# Editing a nanobody against a DUF2087 domain protein

A tyrosine stands out from a helix of the target, offering a binder both a flat ring to lean on and a hydroxyl for hydrogen bonding. Around it lie other aromatic side chains and several lysines and arginines. The target is a DUF2087 domain-containing protein from Rhodobacterales, possibly just one domain of it, and the binder is a 122-residue nanobody.

Target sequence: MGTQLYLYKPETITRALQNLRAQIIRDGEPGLEHVEALLQLRGDNLGPVPRKAKYHFRRGKLRVAIFAALRSGPCTGPEVVMRVCEAHGLAYEAMYRSVYAQLGQMKKSGYVRHEGRVWLAP

Starting nanobody: EVQLQASGGGLVQAGGSLRLSCAASGSDFDVPRWAWYRQSPGKERELVAKSYSVITTYADSVKGRFTISNDAAKNTVDLQMNSLKPEDTAVYYCNADVYIPEGDDYYFEEVWGQGTQVTVSS

Predicted structure:
């Protein structure tokens, strides 16, 4: 007697995919596009979006991530956001305002410069 | 103050193509996110496409037919619309989330262009 499959109800599968999507957004994990595609193919709503993507950065940690992004030279704002997101598995859409806000604070404090369209470490 | 100027609409036969352009003007700003929306008579405004650096997303109804692209050097975003259908008839609006440095401070501003009419005849 082999192993039998247990099939979940359709609504259970929908809820699981919605929860996975929310966890991917919260944790900045890869695979958001694929989970959203599965929900769309099933005719399901995408579900709620977590409000606090910033769980991934305690005080000072986002600044460190930005310095790491700038180590190889000047970056445009979108490049900084992309590098931070890639290094920490975060979604650009959830993070770009937070990264730009941190860049602004770092400029105000003298830790970075903004020249034309690029951000620079001293 | 940042302003968006959209252009490129018009009348086209079904199966035809149009290219919309939107230019941002002003001093000392950056655009971390571009979008195109459209509104048909009697309907709510709907998202057509978003662009973040090299990341793009599309409404299902336009995937494979429309391409959003941006030129950071010119502060422009374009929407190439191919294989146009009568149901694409709408007023199209460009939209941007704009980062504006101001002295040692900053702010974000969501800016809308004026609408441009696209009409697709049978």
């Amino acid at each position: 007697m082999g192993t039998q499959l247990y099939l979940y109800k359709p609504e259970t599968i929908t809820r699981a995919l919605q929860n996975l999507r929310a966890q991917i957004i919260r944790d900045g994990e890869p695979g958001l596009e694929h989970v959203e595609a599965l929900l769309q193919l099933r005719g399901d709503n995408l579900g709620p979006v977590p409000r606090k993507a910033k769980y991934h950065f305690r005080r000072g940690k986002l600044r460190v991530a930005i310095f790491a992004a700038l180590r190889s030279g000047p970056c445009t704002g979108p490049e900084v956001v992309m590098r931070v997101c890639e290094a920490h598995g975060l979604a650009y859409e959830a993070m770009y305002r937070s990264v730009y806000a941190q860049l602004g604070q770092m400029k105000k404090s003298g830790y970075v410069r903004h020249e034309g369209r690029v951000w620079l470490a001293p | 103050e940042v302003q968006l100027q959209a252009s490129g609409g018009g009348l086209v036969q079904a199966g035809g193509s149009l290219r919309l352009s939107c230019a941002a003007s002003g001093s000392d700003f950056d655009v971390p996110r571009w979008a195109w929306y459209r509104q048909s008579p009697g309907k709510e405004r709907e998202l057509v496409a978003k662009s973040y650096s090299v990341i793009t997303t599309y409404a299902d109804s336009v995937k494979g037919r429309f391409t959003i692209s941006n030129d950071a050097a010119k502060n422009t975003v374009d929407l190439q619309m191919n294989s146009l259908k009568p149901e694409d008839t709408a007023v199209y609006y460009c939209n941007a989330d704009v980062y504006i440095p101001e002295g040692d401070d900053y702010y974000f501003e969501e800016v809308w262009g004026q609408g441009t009419q696209v009409t697709v005849s049978s």

All structures and binding effects here are model predictions, and experiments might show otherwise. Residues are numbered sequentially along each chain, with no antibody numbering scheme.

That tyrosine is the target's Y100, and at the start it was surrounded by the nanobody's D30 and P32 from the CDR1 loop and Y99 and F108 from CDR3. Each step made one edit to the working design, the best nanobody up to that point, and was judged against it.

## Step 1: P32->W

With P32->W in CDR1, predicted target binding was greatly diminished. The proline had nestled against the target's Y96 and Y100 while its backbone hydrogen-bonded to Y92. With tryptophan, the nanobody could not be placed reliably, which suggests too little room for a double ring.

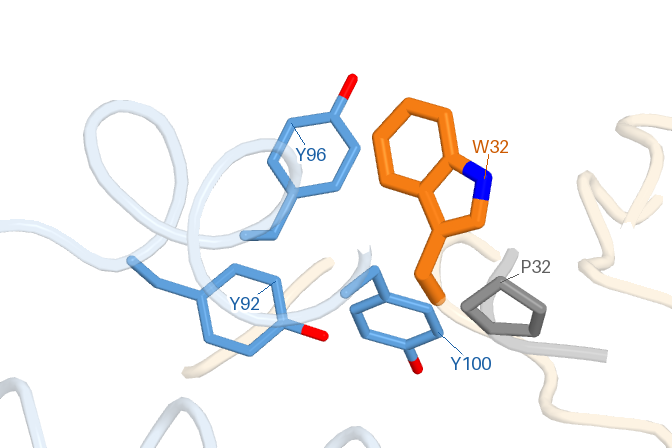
P32->W, with the old side chain in gray, the new one in orange and target Y92, Y96 and Y100 in blue. Each close-up shows one of several predicted models, with close polar atoms joined by dashes; the description keeps to bonds found in a majority of the models.

## Step 2: P32->Y

Predicted affinity following P32->Y fell far below that of the working design. Proline's fit among the target's tyrosines again gave way to an uncertain pose. Both large aromatics fared badly, so this spot probably needs something compact, and perhaps proline's rigid backbone too.

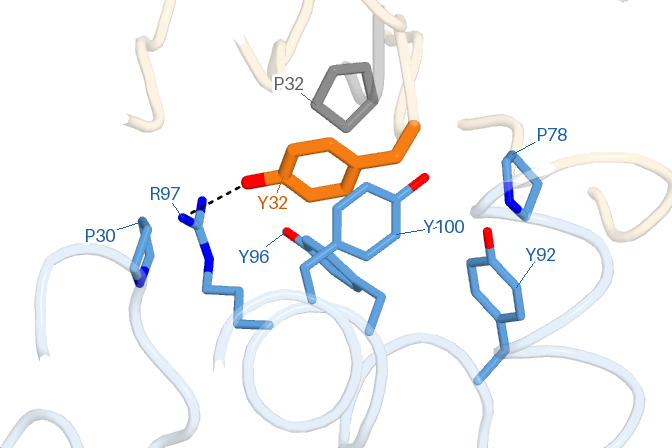
P32->Y, shown with target residues including Y92, Y96, R97 and Y100.

## Step 3: F108->L

Engineering F108->L into CDR3 made the nanobody a looser partner in the prediction. Phenylalanine had rested against the target's R97 and Y100, whereas the leucine variant had no dependable pose. Leucine is also hydrophobic, but it lacks the flat face that likely suits neighboring arginine and tyrosine side chains.

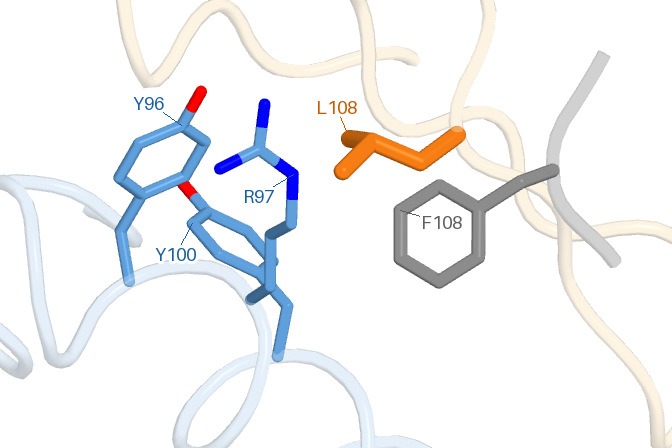
F108->L beside target Y96, R97 and Y100.

## Step 4: S53->P

The CDR2 mutant S53->P roughly preserved predicted binding. Serine had only grazed the target's P78 and M82, while proline settled against P78 and Y92, and the backbone of binder A73 gained a hydrogen bond to target R117. However, target E93 lost its salt bridge to binder K50 and its hydrogen bond to binder Y52. The gains and losses may have canceled, and serine stayed.

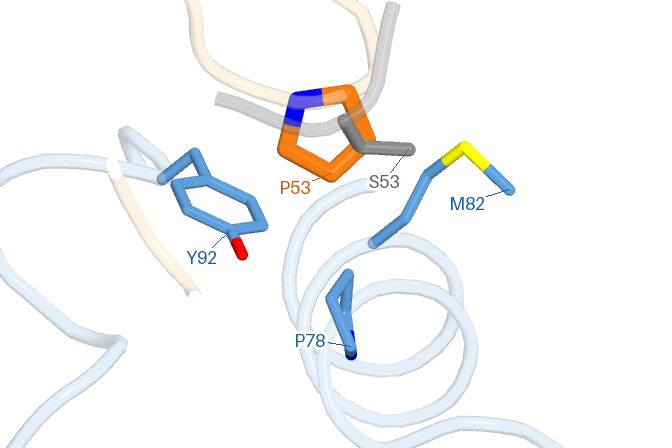
S53->P near target P78, M82 and Y92.

## Step 5: F108->Y

Computed affinity decreased sharply following F108->Y. No trustworthy pose remained to show what became of the ring's contacts with target R97 and Y100. Tyrosine adds only a hydroxyl, which may have been crowded or buried without a partner. Together with the leucine result, this points to a preference for an unadorned aromatic ring.

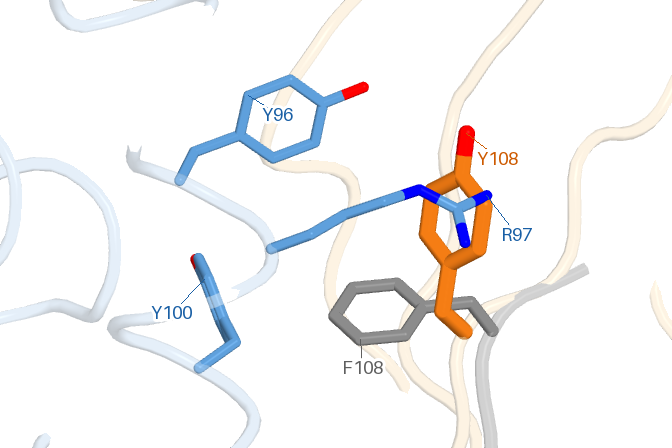
F108->Y, with the variant laid onto the earlier design's pose beside target Y96, R97 and Y100.

## Step 6: Y106->H

With Y106->H in CDR3, the target was predicted to find the nanobody a tighter partner. Tyrosine had lain against the target's A101 and G104, and histidine kept the A101 contact. These tiny residues leave the helix surface flat, and a smaller side chain may sit there more easily.

The wider interface shifted too. Binder D28 gained a salt bridge with target K107, and both D28 and D30 gained hydrogen bonds to target H114. Binder K50 and Y52 lost their polar links to target E93, and binder D105 its salt bridge with target K108. The benefit may therefore have come partly through CDR1. The edit was carried forward.

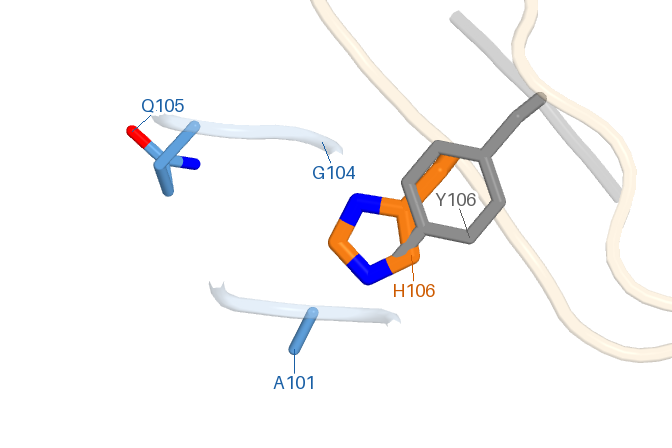
Y106->H next to target A101, G104 and Q105.

## Step 7: Y99->F

The CDR3 mutant Y99->F showed enhanced binding in the model. Either ring pressed against the target's Y100 and W119, so shedding the hydroxyl plausibly made a better match for this aromatic patch. Elsewhere, binder D28 and H106 gained packing against target H114 and G104, respectively, while binder D104 slipped off target K108. F99 joined H106 in the working design.

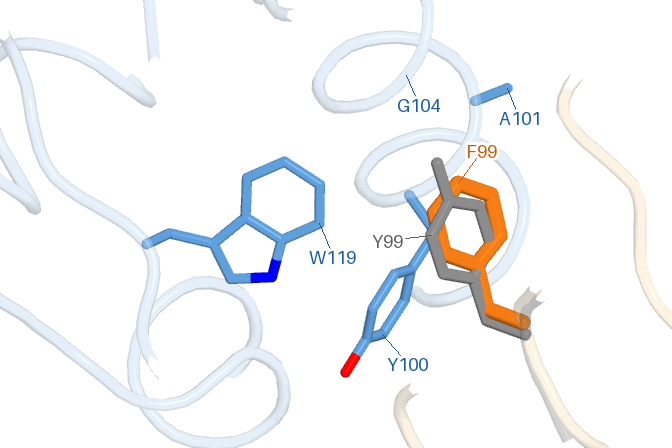
Y99->F among target Y100, A101, G104 and W119.

## Step 8: D30->E

Relative to the updated working design, predicted affinity decreased following D30->E in CDR1. Aspartate had hydrogen-bonded to the target's Y100, H114, W119 and G77 backbone, while packing against Y100 and H114. Glutamate kept all of this, though binder D28 lost its packing against H114. The contacts explain little here, but fitting a longer side chain into the same network may have strained the loop.

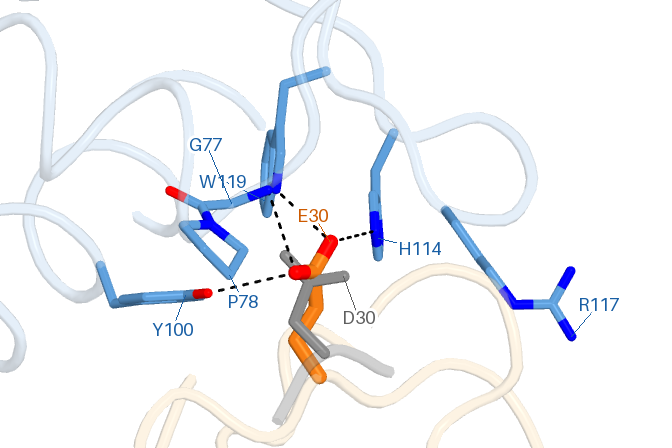
D30->E, shown with target residues including G77, Y100, H114 and W119.

## Step 9: H106->N

Introducing H106->N was predicted to leave the nanobody an essentially unchanged partner. Asparagine touched the target's G104 just as histidine had. A ring thus seems unnecessary here, and both residues share the trait of being smaller than the original tyrosine. Histidine stayed.

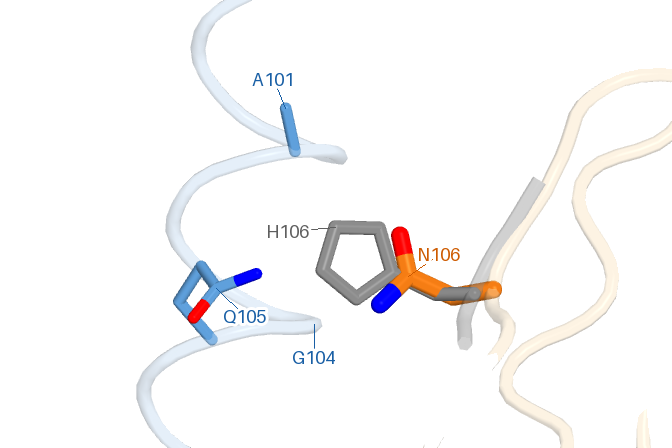
H106->N alongside target A101, G104 and Q105.

## Step 10: Y58->Q

With Y58->Q in CDR2, computed binding was about preserved. This position hydrogen-bonded to the target's N45 through its own backbone both before and after, which probably explains why the side chain mattered little. Binder D28 lost its packing against target H114 at no evident cost. The edit was not kept.

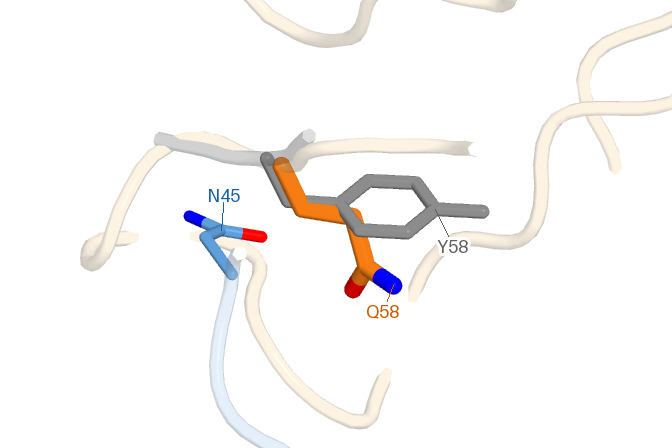
Y58->Q beside target N45.

## Step 11: F29->P

Predicted affinity dropped steeply following F29->P in CDR1. Phenylalanine had leaned on the target's R117, which proline hardly reached. Binder D28 left target H114 and formed a salt bridge with R117, and binder D30 lost its hydrogen bond to target W119. New R117 contacts from the nanobody's framework residues A72 and N75 did not compensate. Besides removing a ring, proline probably bent the loop away from its preferred shape.

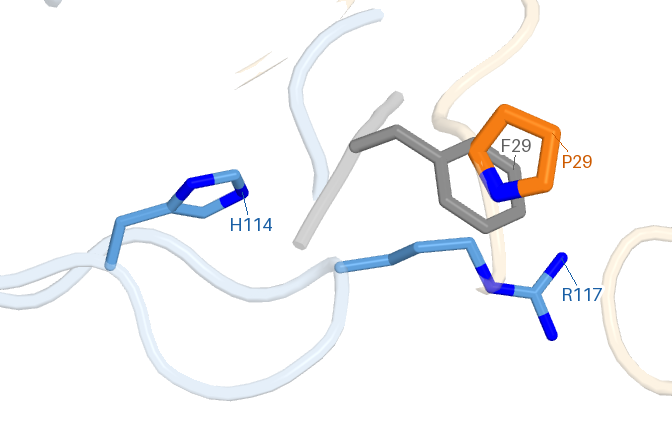
F29->P near target H114 and R117.

## Step 12: S53->D

Building in S53->D gave the target a looser partner, according to the model. In the working design, serine by now sat against the target's M82 and Y92, but aspartate touched P78 instead. Binder I55 moved from target L46 to M82, and binder T57 lost contact with target N45. Since proline had been tolerated earlier, charge is a plausible culprit: the patch is largely nonpolar, with the target's acidic E79 nearby.

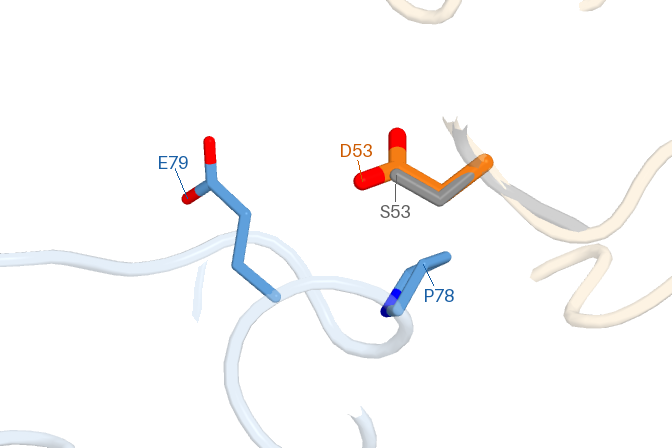
S53->D, with the old binder laid onto the new pose beside target P78 and E79.

## Step 13: G26->S

The CDR1 mutant G26->S had diminished predicted binding. Glycine had only brushed the target's R117, and serine made no lasting contact. Binder S27, A72 and N75 gained hydrogen bonds to R117, but D28 let go of target H114 and D30 lost its bond to target W119. Those losses echoed F29->P, suggesting that glycine's backbone freedom helps the loop position its aspartates.

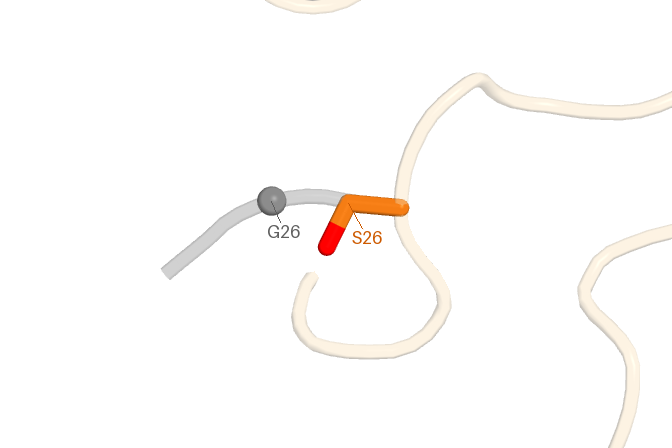
G26->S, with no target residue close enough to be drawn.

## Step 14: P101->I

Modeled affinity increased following P101->I in CDR3. Proline had touched only the target's H114, whereas isoleucine also reached K107 and W119. Its branched hydrocarbon likely covered the rings and the nonpolar stem of the lysine more fully. Binder D104 regained contact with target K108, while binder D28 lost its packing against H114. The edit entered the working design.

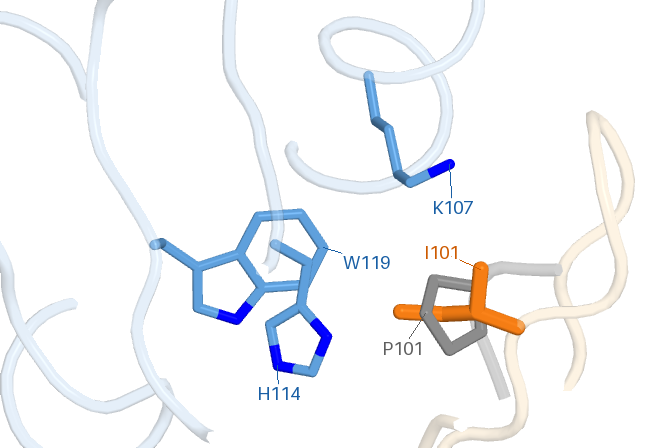
P101->I among target K107, H114 and W119.

## Step 15: D105->Y

With D105->Y in CDR3, the target was expected to find the nanobody much the same partner. Neither side chain held a persistent contact, so the added ring apparently had nothing to rest on. Binder T57 and Y58 lost their contacts with target N45 without a clear penalty. Aspartate stayed.

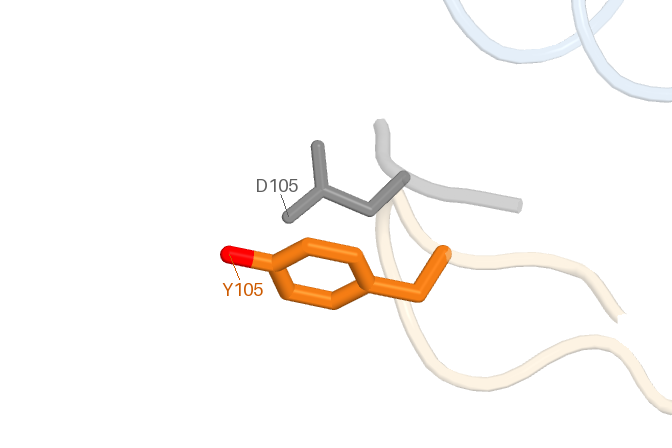
D105->Y, with no target residue near enough to appear.

## Step 16: E110->D

The CDR3 mutant E110->D left predicted binding about where it was. The edit shortened a side chain while keeping its charge, and neither version steadily engaged the target. Binder K63 gained a salt bridge with target D44, and binder N75 came against target R117, but with no clear benefit. The edit was not carried forward.

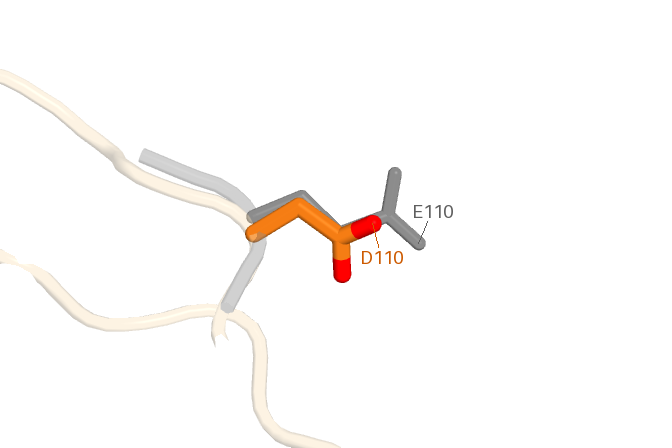
E110->D, with no target residue within drawing range.

## The design with Y99->F/P101->I/Y106->H

The best design overall carried Y99->F/P101->I/Y106->H, all in CDR3. It was predicted to bind far better than the starting nanobody, although confidence in its modeled interface was only moderate.

Final nanobody: EVQLQASGGGLVQAGGSLRLSCAASGSDFDVPRWAWYRQSPGKERELVAKSYSVITTYADSVKGRFTISNDAAKNTVDLQMNSLKPEDTAVYYCNADVFIIEGDDHYFEEVWGQGTQVTVSS

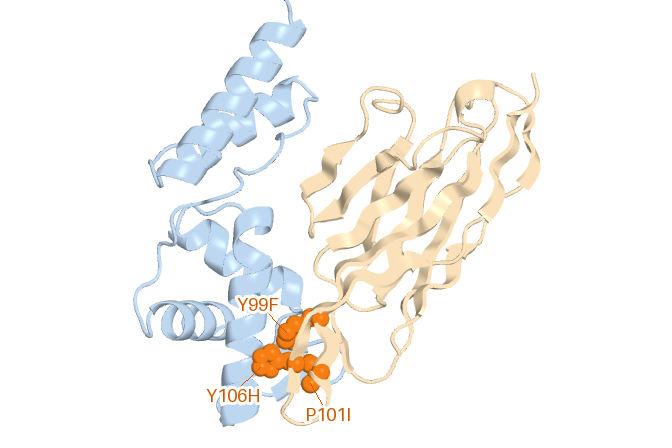
The whole final complex, with the target in pale blue, the binder in pale orange and the side chains of Y99->F/P101->I/Y106->H as orange spheres.

## What this target wants from a binder

The predictions favor closely fitted, nonpolar side chains around the target's Y96, Y100 and W119. On the nanobody, that means a compact proline at 32, phenylalanines at 99 and 108, and an isoleucine at 101 that reaches target K107, H114 and W119. A modestly sized histidine or asparagine suits binder position 106, opposite target G104.

They also favor a short aspartate at binder position 30, bonded to target Y100, H114 and W119, in a loop that retains G26 and F29 and keeps D28 bonded to H114. Binder Y52 against target Y92, E93 and Y96, and binder D97 against target Y96 and R97, were present at both start and finish, though neither was edited.

The changes to avoid, by these predictions, are large aromatics at binder position 32, leucine or tyrosine at 108, a longer acid at 30, aspartate at 53, and edits likely to reshape CDR1. The substitutions tried at 58, 105 and 110, where the side chains did not steadily engage the target, made little predicted difference.